# Substitutions in a minibinder against a DsbA family protein

An exposed isoleucine, set among acidic residues, marks this site on the target, a DsbA family protein. The starting design, a 78-residue minibinder, surrounds it with long basic side chains. Every structure and outcome here is computed, and none comes from a binding experiment.

Target sequence: MNDSSSARPAAVLDVWCELECADCRTALDDLRALRARYGDRLELRLRHFPLEKHKHAFAAAQAAEEAAEQGQAWPYIEAVLGRVEDLNRKGEPFLIEAARELGLDAEEFDTALIDGRHILIVDADQAEGKAIGVTGTPTYVIDGELLDGSKSQEGLRERIEEIADRLLAEQEA

Starting binder: MALTPEERRERYKELRREWRDLEAEEREFEAENEGDDSDETLRTLAWFERELKKLRDGIWDAGYEEFLKNGGFPPERR

The binder's first helix covers that isoleucine, I114, and reaches target K55 and H56. Its second helix touches target E52 and L120, and its tail lies near target D125. Each variant is made from the baseline, the best design so far.

## 1. Y12F, K13R, W60R

Binder Y12 rests on target D115, G116 and I119, K13 lies against I114 and D115, and W60 grazes D123 and Q126. The variant scores far below the baseline. It has no reliable pose, so contacts cannot explain the drop.

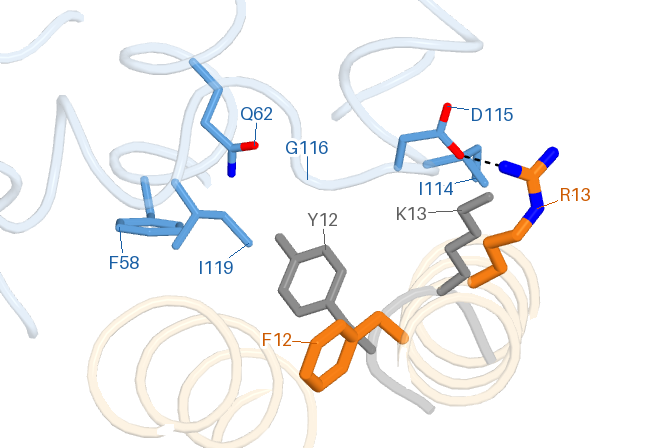
Y12F and K13R near target I114, D115 and I119, with old side chains gray, new ones orange and target residues blue. In every panel, a dashed line is a polar contact in that particular model; the description keeps to bonds found in a majority of the models.

## 2. Y12W, R20K, F67E, F73L

Binder Y12 sits over target G116, R20 forms salt bridges with E92 and D110, and F67 touches L120, while F73 has no steady partner. This set scores far below the baseline and cannot be placed with confidence. A carboxylate beside leucine, or lysine's shorter reach, may contribute.

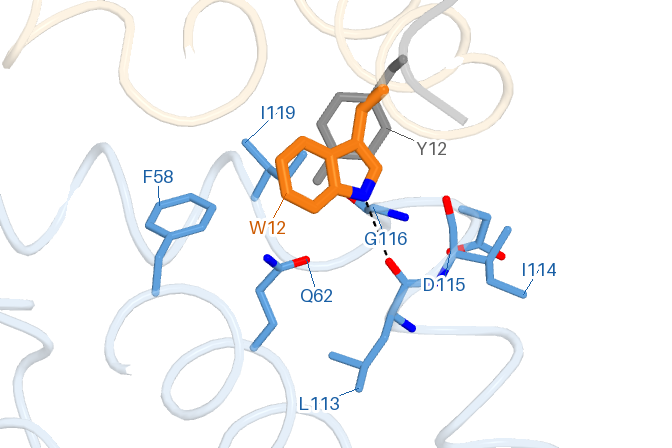
Y12W near target D115, G116 and I119.

## 3. R17N, R27K, E49Q, R78L

Binder R17 touches target I114, R27 hydrogen-bonds to the K90 backbone, and E49 has no lasting contact. Binder R78 pairs with target E65 and D125 and bonds to the L46 backbone. The result scores far below the baseline, with no dependable pose. Removing several interface arginines together is a plausible cause.

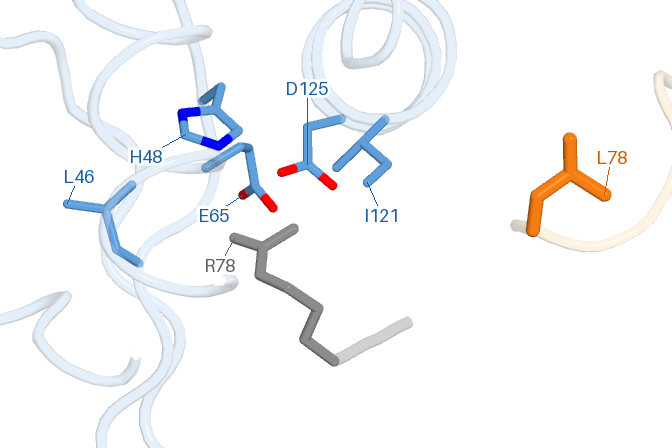
R78L, laid onto the earlier pose, near target L46, E65 and D125.

## 4. Y12F, K13R, R56D, F67M

Binder Y12 and K13 both touch target D115, R56 pairs with E52, and F67 meets L120. The variant scores above the baseline and replaces it.

In a shifted pose, binder F12 and M67 keep their predecessors' contacts, R13 forms a salt bridge with target D115, and D56 has no steady partner. Binder E49 gains a bridge to target K55, while P75 leaves L120 and I121 and R78 loses its bridge to E65. Y12F and K13R also appear in variant 1, so the accompanying substitutions matter. Possibly R56D makes the second helix more hospitable to target K55.

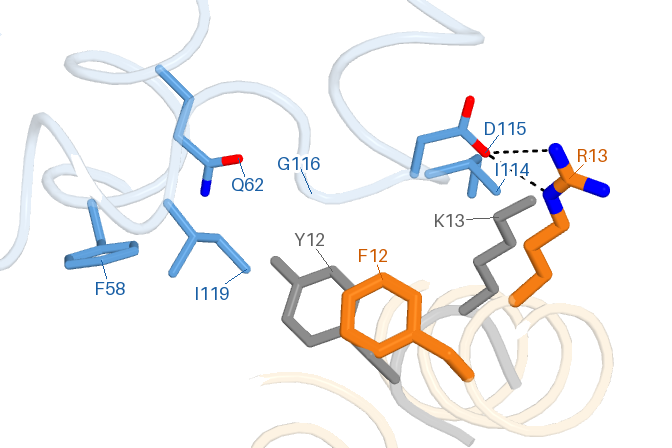
Y12F and K13R beside target I114, D115, G116 and I119.

## 5. R13E, R16K, E26G, M67R

Binder R13, R16 and E26 form salt bridges with target D115, E92 and K55, respectively, and M67 touches L120. Together the substitutions score far below the baseline, and the binder's position becomes uncertain. R13E would set acid against acid, one of several likely costs.

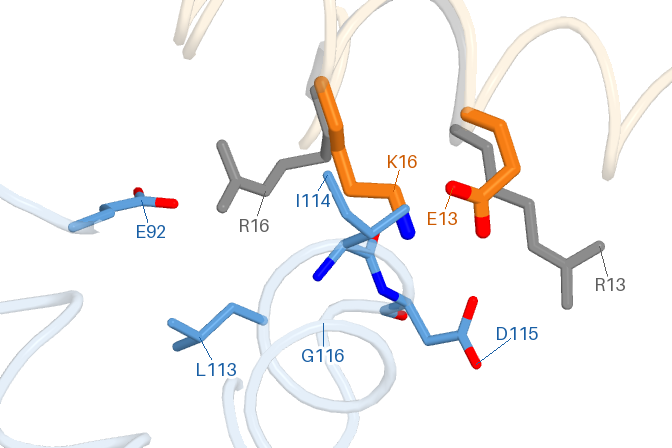
R16K and R13E, laid onto the earlier pose, near target E92, I114 and D115.

## 6. R9L, R16Q, R20I, E26D

Binder R9 brushes target D115, R16 and R20 both cover I114 and pair with E92, and E26 pairs with K55. This variant scores far below the baseline. No trustworthy pose emerges, perhaps because neutral side chains leave the target's acidic patch without partners.

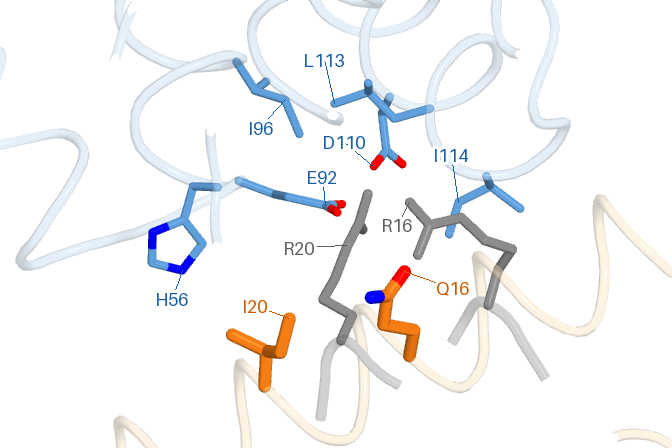
R20I and R16Q, laid onto the earlier pose, near target E92, D110 and I114.

## 7. F12Y, E26D, E49A

Binder F12 lies on target D115, G116 and I119, while E26 and E49 share K55. The combination scores far below the baseline and lacks a reliable pose. Shortening one acid and removing the other may release K55, though the restored hydroxyl could also matter.

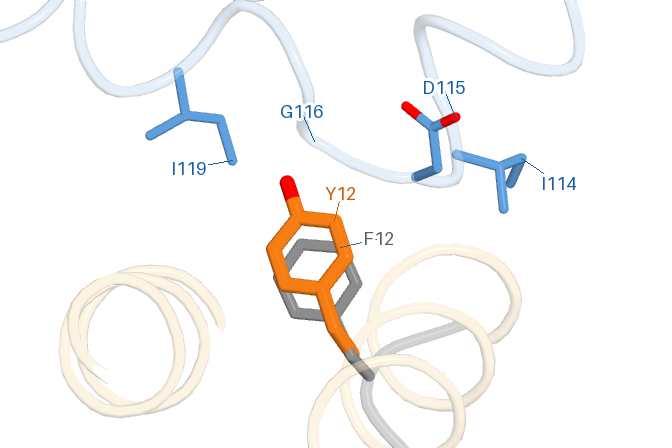
F12Y beside target D115, G116 and I119.

## 8. R9Y, E23L, E26R

Binder R9 skims target D115, E23 hydrogen-bonds to H56 and touches K55, and E26 pairs with K55. The design scores far below the baseline, with its placement unresolved. Leucine cannot make that hydrogen bond and arginine would repel K55, so either could be responsible.

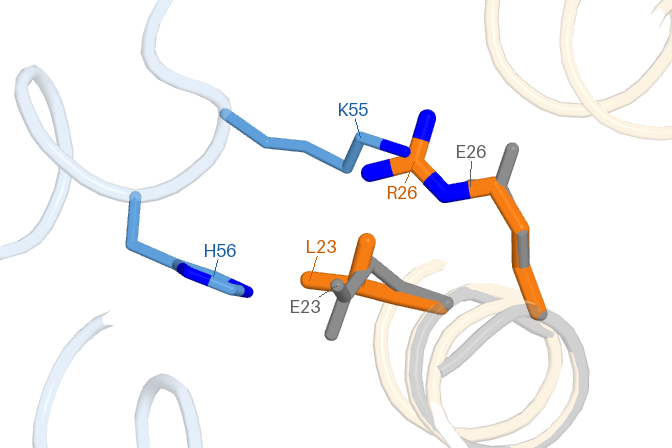
E23L and E26R, laid onto the earlier pose, near target K55 and H56.

## 9. G63S, M67F, P74A

Binder M67 touches target L120, while G63 and P74 have no steady contact in the baseline. The variant scores above the baseline, and all three substitutions carry forward.

The pose shifts. Binder S63 nestles against target F58 and I119 and hydrogen-bonds to D123, F67 spreads over D123, A124 and A127, and A74 meets L120 and I121. Binder I59 gains target F58 and W19 gains H56, while R13 trades its D115 salt bridge for simple packing. A closer fit along this largely nonpolar surface probably helps, though no substitution is tested alone.

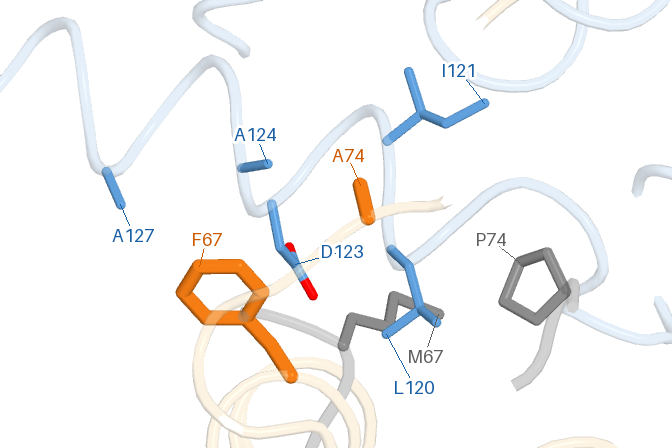
M67F and P74A, with the old binder laid onto the new pose, near target L120, I121, A124 and A127.

## 10. W19F, E23G, A74S

Binder W19 touches target K55, H56 and E92, E23 bonds to H56, and A74 rests on L120 and I121. This set scores far below the baseline and yields no convincing pose. Glycine removes a hydrogen-bonding group and may loosen the helix, and serine may suit the nonpolar patch poorly.

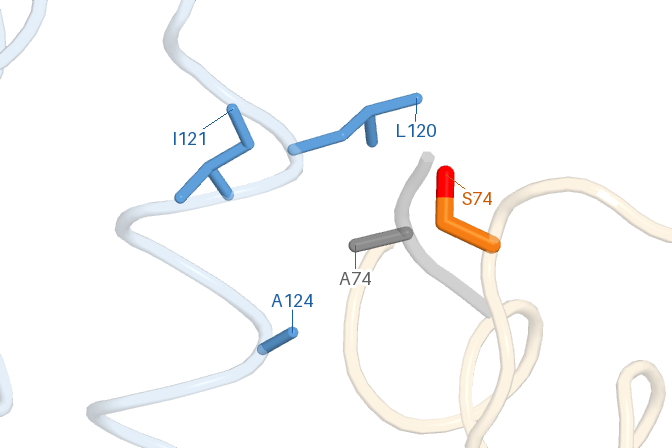
A74S near target L120, I121 and A124.

## 11. E66D, N70S, F73W

Binder E66 lies against target I119, N70 touches L120, and F73 just reaches L120. The variant scores far below the baseline. None of the new residues holds a steady contact, and binder W19, I59 and W60 lose target H56, F58 and P50, respectively. The shorter side chains at 66 and 70 may fail to span the gap.

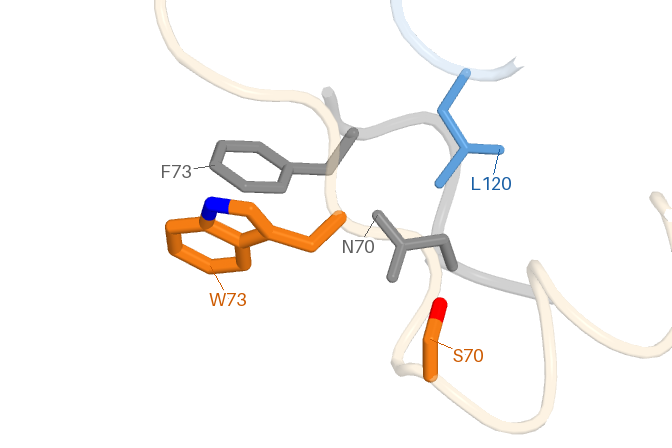
F73W and N70S near target L120.

## 12. W19F, K53H, W60R

Binder W19 touches target K55, H56 and E92, K53 has no steady partner, and W60 covers P50, E52, F58 and Q126. Scoring above the baseline, this variant takes its place.

Binder F19 keeps target H56, and H53 meets K55. Binder R60 still lies on target P50 and F58 and adds hydrogen bonds to the backbone of P50, L51 and H54. Elsewhere, binder R13 regains its bridge to target D115 and E26 loses its bridge to K55.

Arginine suits a loop's exposed carbonyls, which may explain the gain. Yet W60R also appears in variant 1 and W19F in variant 10, so context matters. R60 may need the shifted pose, or aspartate rather than arginine at nearby binder position 56.

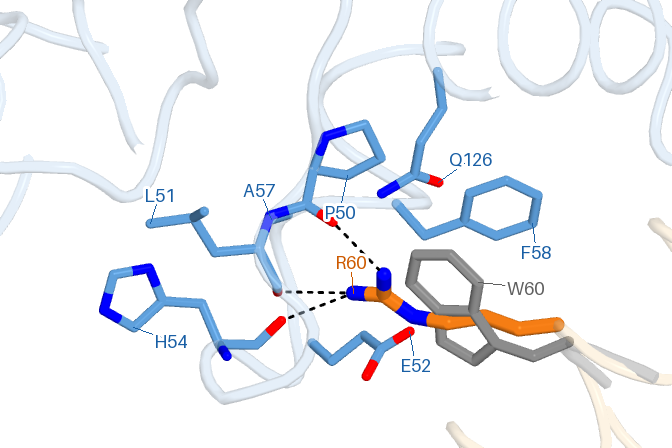
W60R among target P50, L51, H54 and F58.

## 13. E23A, H53Q, R60M, A74P

Binder E23 bonds to target H56 and the E92 backbone, H53 touches K55, R60 holds the P50 loop, and A74 meets L120 and I121. The result scores far below the baseline, without a reliable pose. Losing the hydrogen bonds of both E23 and R60 is a likely reason.

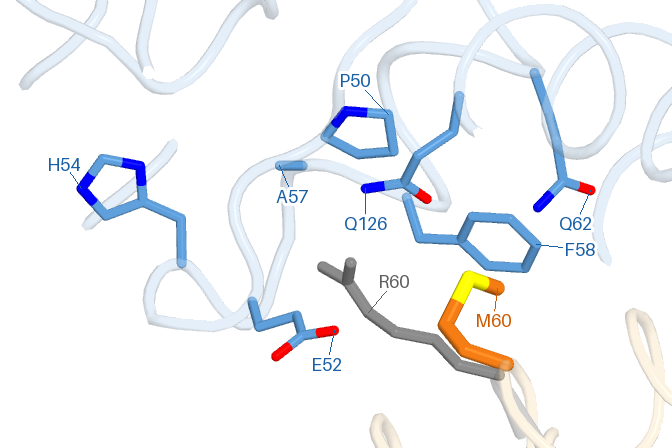
R60M, laid onto the earlier pose, near target P50, H54 and F58.

## 14. E23A, H53F, R60M, A74S

The same binder positions change, facing target H56, K55, the P50 loop and L120, respectively. This version also scores far below the baseline. None of the four new residues keeps a steady contact, and binder R13 and R77 lose their bridges to target D115 and E65. Suspicion falls on E23A and R60M, shared with variant 13, but neither is isolated.

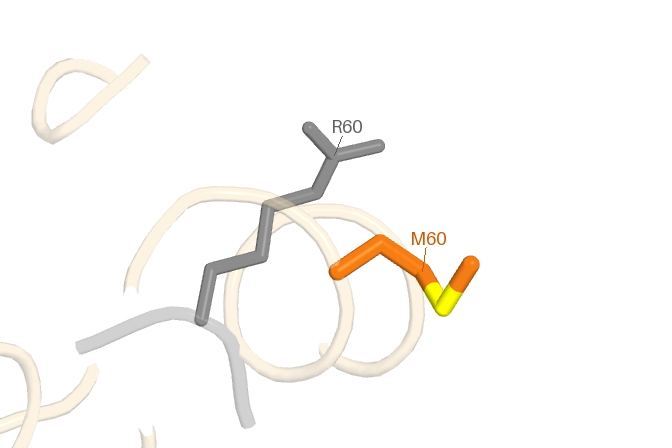
R60M, with the old binder laid onto the new pose and no target residue close enough to draw.

## 15. I59V, S63H, F67L, R78P

Binder I59 and S63 touch target F58, S63 also bonds to D123, F67 spans L120 to A127, and R78 pairs with E69. The variant scores far below the baseline and cannot be confidently placed. Histidine may be too bulky for serine's niche, while valine and leucine offer less surface than the residues they replace.

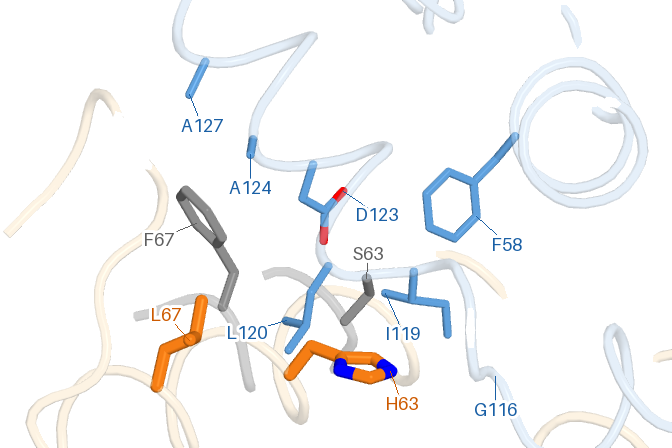
S63H and F67L near target F58, I119, L120 and D123.

## The final design

Variant 12 is the overall best. It scores far above the start, has a confidently predicted interface, and carries Y12F, K13R, W19F, K53H, R56D, W60R, G63S and P74A.

Final binder: MALTPEERRERFRELRREFRDLEAEEREFEAENEGDDSDETLRTLAWFERELHKLDDGIRDASYEEFLKNGGFAPERR

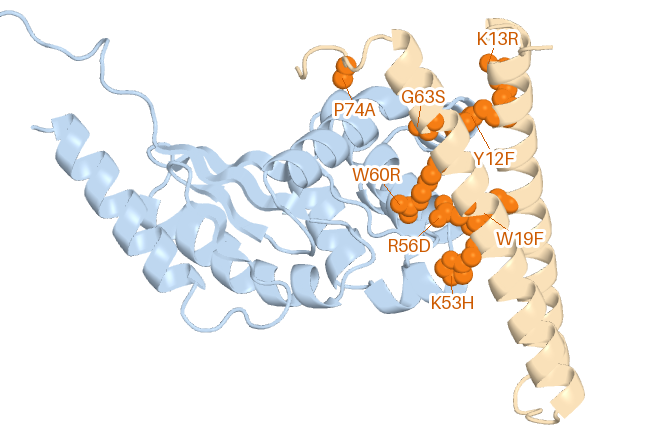
The final complex, with the target pale blue, the binder pale orange and side chains that differ from the start as orange spheres.

## What this target wants

On the binder's first helix, the predictions favor arginines at 13, 16, 17 and 20, which between them cover target I114 and pair with E92, D110 and D115. They also favor phenylalanine at 12 over target G116, an aromatic ring at 19, and glutamate at 23 to hydrogen-bond with H56.

On the second helix, they favor acids at 49 and 56 near target K55 and, in that setting, arginine at 60 for the loop backbone. Binder I59, a small polar S63, an aromatic F67 and the tail's compact A74 suit the surface formed by target F58 and I119 to A127.

Because substitutions always come in groups, these preferences are inferences. The predictions argue against stripping the interface arginines, replacing binder E23 with glycine or a nonpolar residue, placing like charges opposite target D115 or K55, and putting charge at binder position 67 or serine at 74.